# Nanobody variants against the anticodon-binding domain of FDXACB1

The surface this nanobody covers on human FDXACB1 (ferredoxin-fold anticodon-binding domain-containing protein 1) consists of a helix, the loop that follows it and the edge of a neighbouring strand, with a second helix at the rim. Charged and nonpolar side chains lie close together across it.

Target sequence: LYPPCYVHDVSFWIDQKKGFDELEFHTVARAVSQDTIISIQFLSRFQHPKTQQVSLCYRLTYQTCDKALTQQQVASMQSQFRKEIQQHLYVIPR

Starting nanobody: QVQLQESGGGLVQPGGSLRLSCAASGFTFSSYAMYWVRQAPEKGLEWVSTINRGGSATYYADSVKGRFTVSRDNAKNTLYLQMNSLKPEDAAQYYCARPVFTYTYEGSVRTQTWSFQYRGQGTQVTVSS

Modelled complex:
């Protein structure tokens, strides 16, 4: 029931030549969120019928017991996470 | 069997420095991101730092950013934490850790959670006030 929980999805196109490193994805998510992401859900894979590009969609759940997160703080963490995965995992956010 | 052994702790004055080491065996060290976590008396585990498997990306808790540096030597299966400008609040038992992932499924949705189950005995860092 308490404390608040925030849920955000992230979708991105992967670099099929380099592949997608899911363990690094989890590592970046935990680190950028100061370890406040408590679960990551793989939701779907989509292959674009024209270009054959592949995108993945994940759901991130932010929650912490020892400090109150605000919607603004979580939005900032999510924005930074999108930047970091582009840099480290060579993905293109959708 | 996963084995992690921390060393390098000790007693320092405020403002001092220590370098912690973690020797890893029983798994392919270069395939895992590694973590430093710490536990002060009567507190839970606190995340300190993370380094990706290749060593190209490092991350820090806000409380240690600018003062601590994590690194790894994959050829020697060793993780390091350089701690500078130590403060009394840094006093804790320090552990290196490899996360354990748990997967659960609900239809086609796969949920991943994790814990720091794999960690060594720890090494004590004490900062005199």
């Amino acid at each position: 029931l308490y404390p608040p929980c925030y849920v955000h999805d992230v979708s991105f196109w992967i670099d099929q030549k380099k592949g997608f490193d899911e363990l690094e994805f989890h590592t970046v998510a935990r680190a950028v969120s100061q370890d406040t992401i408590i679960s990551i859900q793989f939701l779907s894979r989509f292959q674009h019928p024209k270009t054959q590009q592949v995108s993945l969609c994940y759901r991130l759940t932010y929650q912490t017991c020892d400090k109150a997160l605000t919607q603004q703080q979580v939005a900032s963490m999510q924005s930074q996470f999108r930047k970091e995965i582009q840099q480290h995992l060579y993905v293109i956010p959708r | 069997q996963v084995q992690l052994q921390e060393s390098g702790g000790g007693l320092v004055q405020p403002g001092g420095s220590l370098r912690l080491s973690c020797a890893a065996s029983g798994f392919t060290f270069s395939s895992y991101a590694m973590y430093w976590v710490r536990q002060a008396p009567e507190k839970g585990l606190e995340w300190v730092s993370t380094i990706n498997r290749g060593g190209s990306a490092t991350y820090y808790a806000d409380s240690v950013k600018g003062r601590f540096t994590v690194s790894r030597d994959n050829a020697k299966n060793t993780l390091y934490l350089q701690m500078n400008s130590l403060k009394p609040e840094d006093a804790a038992q320090y552990y290196c850790a490899r996360p354990v992932f748990t997967y659960t499924y609900e239809g086609s949705v796969r949920t991943q959670t994790w814990s720091f189950q794999y960690r060594g005995q720890g090494t004590q860092v004490t900062v005199s006030s």

Numbering runs sequentially along each chain, without an antibody scheme. The target's main helix presents E22, L23, E24, H26, T27, R30 and A31, its loop Q34 and D35, its strand I38 to L43, and its rim helix E84 and H88. The binder's long CDR3 loop runs along the strand and reaches the main helix, while CDR1, CDR2 and the framework cover the helices and loop.

All structures and binding effects described here are computed predictions, not experimental measurements. Each variant is made from, and compared with, the best design so far, called the reference.

## T113Q

Binder T113, in CDR3, rests against S39 of the target strand. Changing it to glutamine brings a large predicted loss, and the binder can no longer be placed with confidence. Threonine's branched side chain favors an extended backbone, which flexible glutamine may support less well.

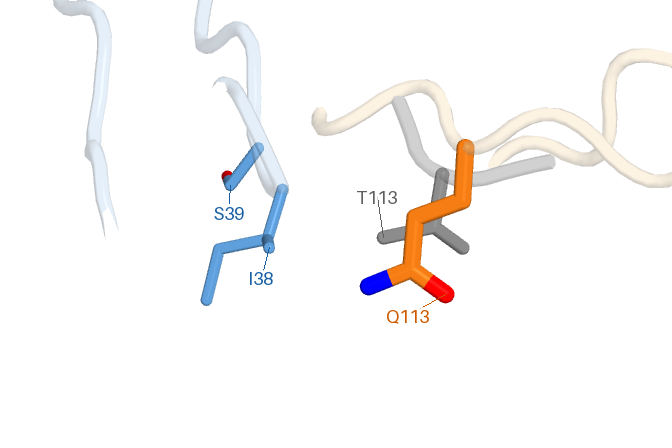
T113Q near target I38 and S39, with the old side chain in gray, the new one in orange and target residues in blue. Here and below, any dashes link polar atoms that lie close in one sampled model; the description keeps to bonds found in a majority of the models.

## Q112V

Binder Q112 touches and hydrogen-bonds to target H26, while its backbone pairs with target I40. With valine here, the variant comes out behind in the prediction. The backbone pairing and H26 contact survive, but the side-chain hydrogen bond goes, and some CDR2 and framework contacts shift. Valine's branch may fit awkwardly between helix and strand.

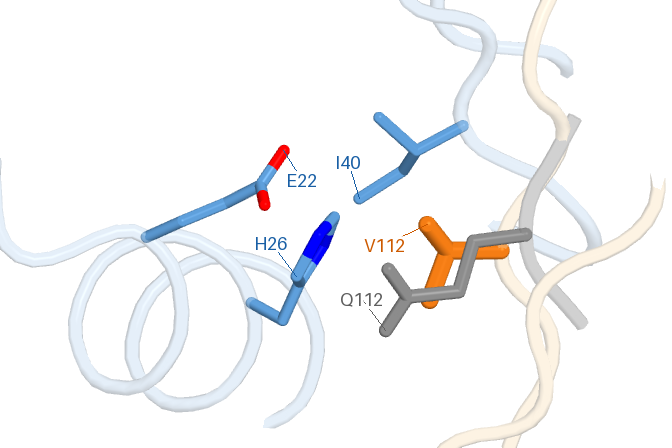
Q112V with target E22, H26 and I40.

## R110H

Histidine replaces binder R110, which forms a salt bridge with target E22, lies against target F42 and bonds to its backbone. The edit is predicted to be strongly deleterious, and no reliable bound arrangement emerges. Shorter and mostly uncharged, histidine probably cannot reproduce arginine's reach toward E22.

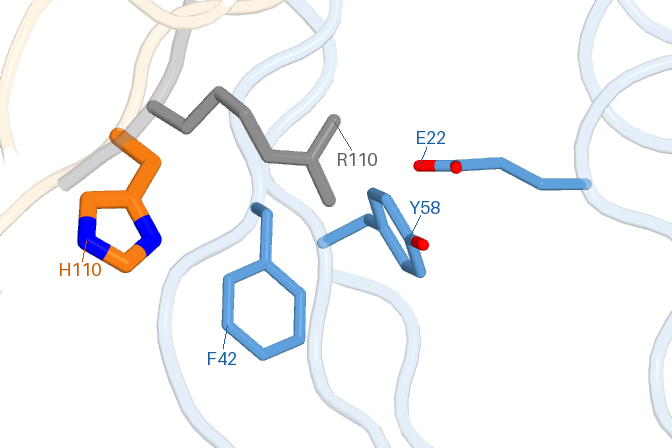
R110H with target E22, F42 and Y58.

## S108T

Binder S108 only grazes target F42, and threonine adds just a methyl group. The result is a large predicted loss, with the binder's placement left uncertain. So faint a contact does not explain this; branching next to the backbone may disturb the shape of CDR3.

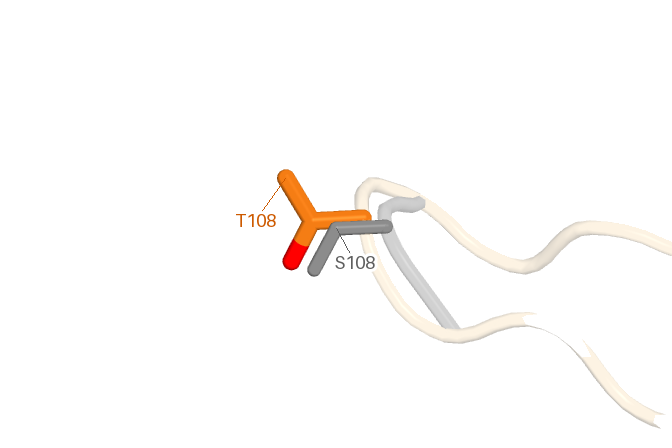
S108T, with no target residue near enough to be drawn.

## Q112A

Alanine removes most of binder Q112, including the amide that hydrogen-bonds to target H26. This variant comes out ahead in the prediction and becomes the reference. A112 keeps only the backbone bond to target I40. Since valine also gives up the amide yet falls behind, the likely advantage is small size, letting CDR3 settle against the strand without crowding.

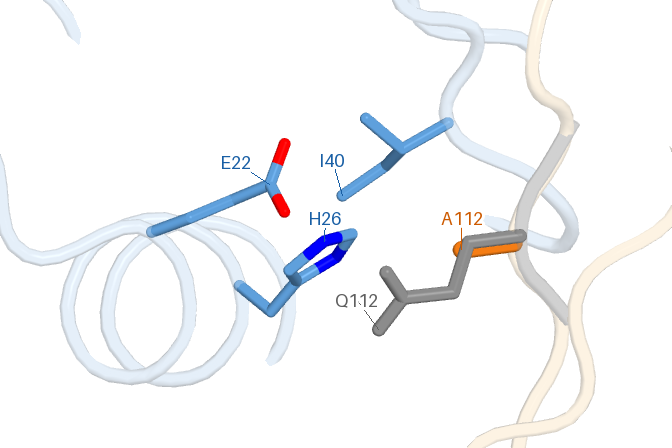
Q112A with target E22, H26 and I40.

## Y59M

In the new reference, binder Y59 of CDR2 sits against target A31 and hydrogen-bonds to target E84. Methionine in its place falls far behind in the prediction, and the complex has no dependable geometry. Tyrosine probably suits this spot because its rigid ring covers one helix while its hydroxyl reaches the other; methionine has neither feature.

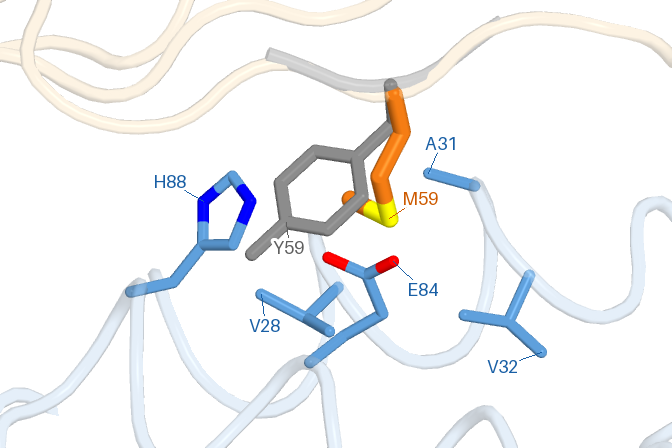
Y59M near target A31, V32 and E84, with the old binder laid onto the new pose.

## R110M

Methionine keeps much of the length of binder R110, which lies along target F42, but lacks the charge that pairs with target E22. A large predicted loss follows, without a trustworthy placement of the binder. Taken with histidine, this suggests that a long nonpolar chain is insufficient and arginine's charged tip matters.

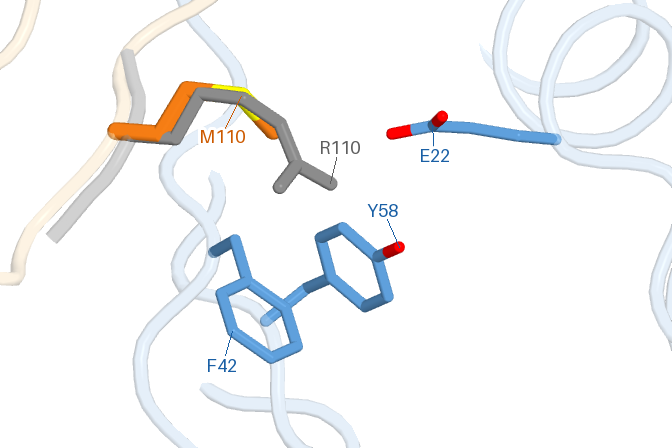
R110M with target E22, F42 and Y58.

## F101Y

Binder F101, in CDR3, leans on L23 and H26 of the target's main helix. Adding a hydroxyl to make tyrosine gives a large predicted gain, and the edit is carried forward.

Y101 keeps those contacts and now also touches and hydrogen-bonds to target R30. Nearby, binder R53 takes over target E24 from binder N52, forming a salt bridge and a backbone hydrogen bond. The likely benefit is a new polar link that preserves the ring's packing, though the CDR2 rearrangement may contribute.

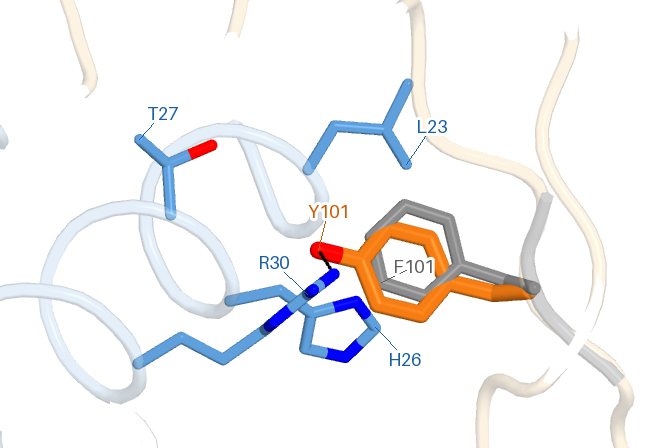
F101Y with target L23, H26, T27 and R30.

## R110Y/W114R

Tyrosine replaces binder R110, the partner of target E22 and F42, and arginine replaces binder W114, which spreads across target R30 and I37 to I40. Together they are predicted to be highly deleterious, leaving the binding mode unresolved. Either could be responsible: one removes the charge facing E22, and the other swaps a broad ring for a positive charge beside R30.

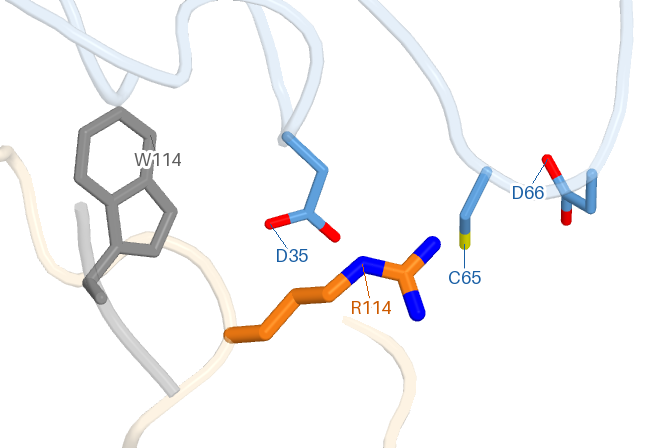
W114R with target D35, C65 and D66, the old binder laid onto the new pose.

## A57F/T113W

Binder A57, in CDR2, touches target H88, while binder T113 now only brushes target I38 and S39. With aromatic residues at both positions, the variant comes out far behind in the prediction.

F57 reaches target V28 as well as H88, and W113 presses on I38 and S39. However, binder W47 loses its contacts with target A31 and D35. The bulky rings may shift the binder's seating, although their effects cannot be separated. Added local contact need not improve the interface as a whole.

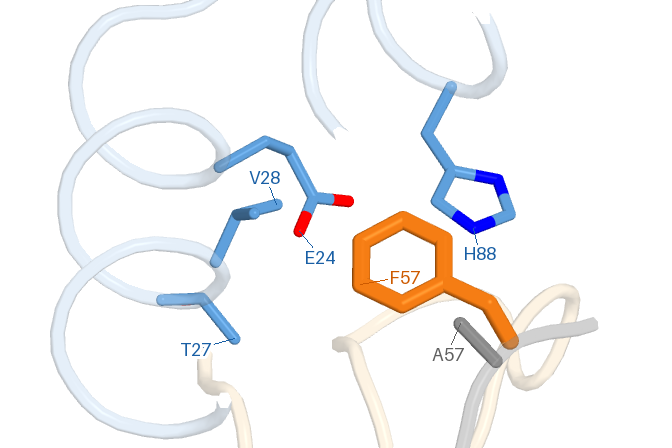
A57F with target E24, T27, V28 and H88.

## A57V/R110V

Valine replaces both binder A57, next to target H88, and binder R110, which engages target E22 and F42. The predicted loss is large, and no convincing complex is obtained. The earlier arginine replacements make R110V the likelier cause, but A57V is not tested alone.

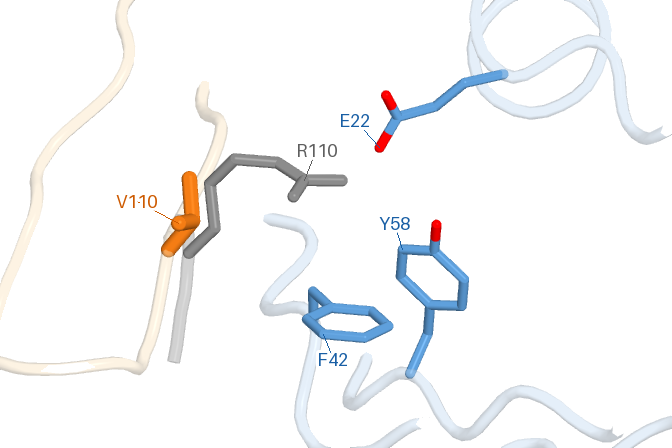
R110V with target E22, F42 and Y58.

## A57I/F116Y

Binder A57, against target H88, becomes isoleucine, and binder F116, which has no steady target contact in the reference, becomes tyrosine. The pair is predicted to be slightly beneficial, and both edits enter the reference.

I57 still touches H88, and Y116 hydrogen-bonds to target R30 and D35, while binder R53 loses some contact with target E24. The hydroxyl linking helix and loop is a plausible source of the gain, but isoleucine's larger nonpolar surface could also help.

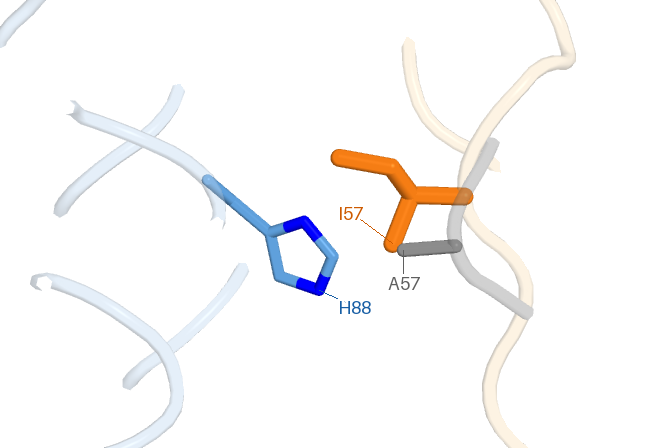
A57I beside target H88.

## A112Y

Binder A112 meets the target only through its backbone bond to I40. Tyrosine here produces a predicted loss. Y112 keeps that bond, contacts target E22, H26 and I40, and hydrogen-bonds to E22. Meanwhile binder R110 loses its salt bridge to E22, and binder V109 loses contact with target Q41. The ring seems to displace more useful interactions, consistent with a preference for a small residue.

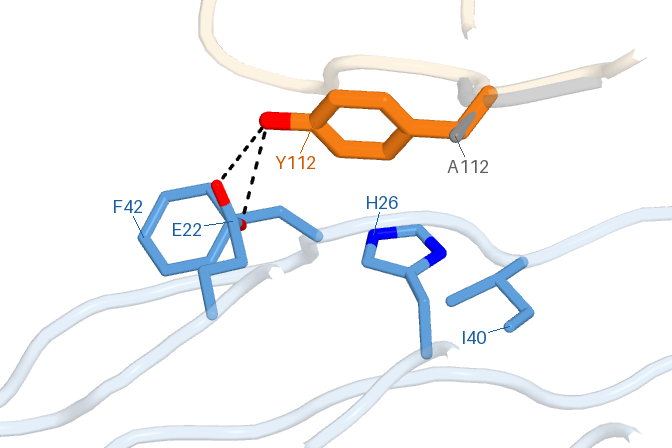
A112Y with target E22, H26, I40 and F42.

## P99S

Binder P99, early in CDR3, makes only marginal contact with target R30. The serine variant comes out slightly ahead in the prediction and becomes the reference. S99 hydrogen-bonds to R30, and binder Y59 gains contact with target V32, although binder Y101 no longer rests against R30. A small polar group probably suits the arginine's tip, with the lost packing perhaps limiting the benefit.

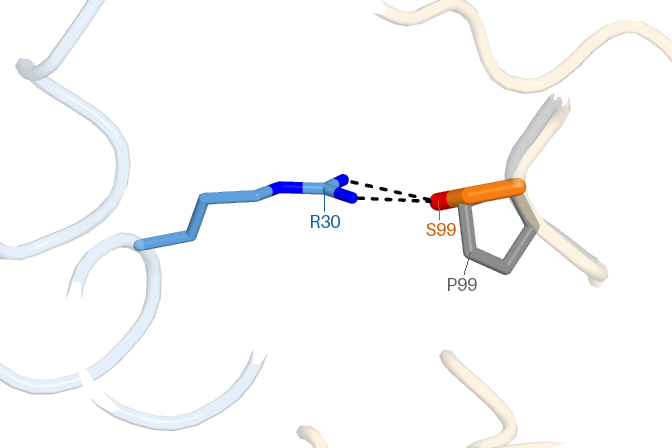
P99S beside target R30.

## Y35E

Binder Y35, in CDR1, lies against target R30 and hydrogen-bonds to it. Glutamate, opposite in charge to that arginine, is predicted to be strongly deleterious. E35 does form a salt bridge with R30, but the ring's packing is gone, and binder Y59 loses its links to target V32 and E84. Charge pairing may fail to repay both the missing ring and the cost of stripping water from a carboxylate.

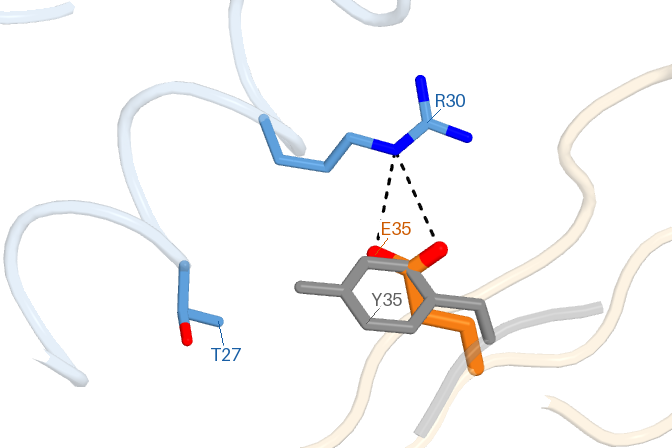
Y35E with target T27 and R30.

## S108Y

Tyrosine replaces binder S108, which lightly touches target F42 and L43. The edit is predicted to be about neutral, so the reference keeps serine. Y108 merely skims F42. Tolerance of so large a residue suggests that threonine's problem here is its branching rather than its bulk.

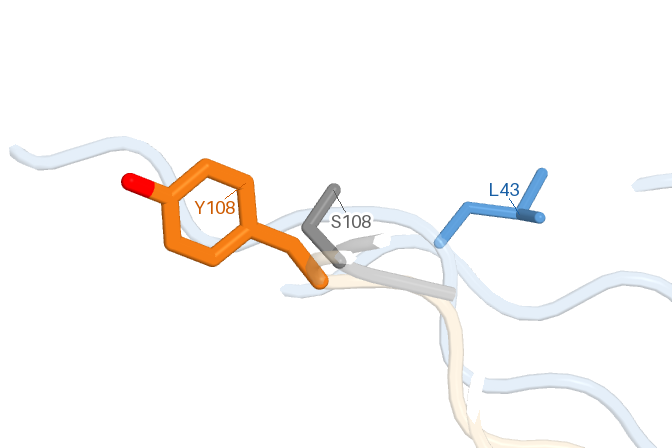
S108Y near target L43.

## T111N/W114D

Binder T111, which touches and hydrogen-bonds to target Q41, becomes asparagine, while binder W114, covering target R30 and I37 to I40, becomes aspartate. This variant comes out far behind in the prediction, with no well-defined position on the target. Losing tryptophan's broad surface is the likelier cause, though asparagine may also destabilize the extended backbone.

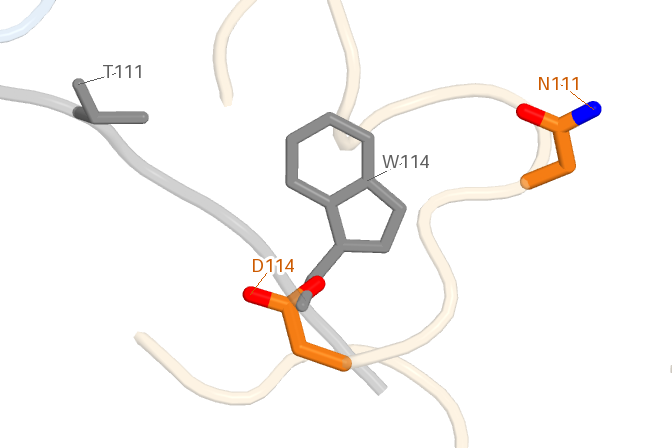
T111N/W114D with the old binder laid onto the new pose and no target residue near enough to be drawn.

## A57I/P99S/F101Y/Q112A/F116Y

The best design overall combines these retained edits and shows a large predicted gain over the start, with a confidently modelled interface.

Final nanobody: QVQLQESGGGLVQPGGSLRLSCAASGFTFSSYAMYWVRQAPEKGLEWVSTINRGGSITYYADSVKGRFTVSRDNAKNTLYLQMNSLKPEDAAQYYCARSVYTYTYEGSVRTATWSYQYRGQGTQVTVSS

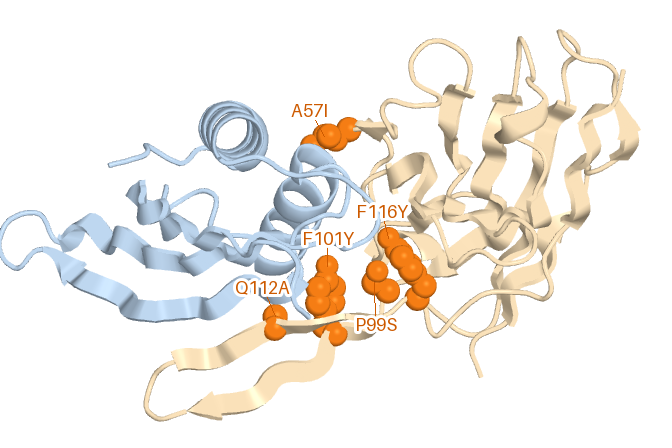
The final complex, with the target in pale blue, the binder in pale orange and side chains that differ from the start as orange spheres.

## What this target wants from a binder

Along the target strand, the predictions favor a CDR3 whose backbone pairs with I40 and F42 through binder positions 112 and 110. They prefer a small residue at 112 and arginine at 110, within reach of target E22. Threonines at binder 111 and 113 and tryptophan at 114 complete this stretch, although 111 and 114 are changed only alongside other edits.

On the main helix, the favored binder surrounds target R30 with rings and neutral hydroxyls: Y35, S99, Y101 and Y116 supply hydrogen bonds, and W114 adds packing. Toward the rim, tyrosine is preferred at binder 59, bridging target A31 and E84, and isoleucine is accommodated at binder 57 beside target H88.

The predictions argue against replacing binder R110, trading the rings at 35, 59 or 114 for the charged or flexible residues tried, putting threonine at 108, or enlarging the residues at 112 and 113. They tend to favor small edits that add a polar partner or leave more room while keeping the main interactions in place.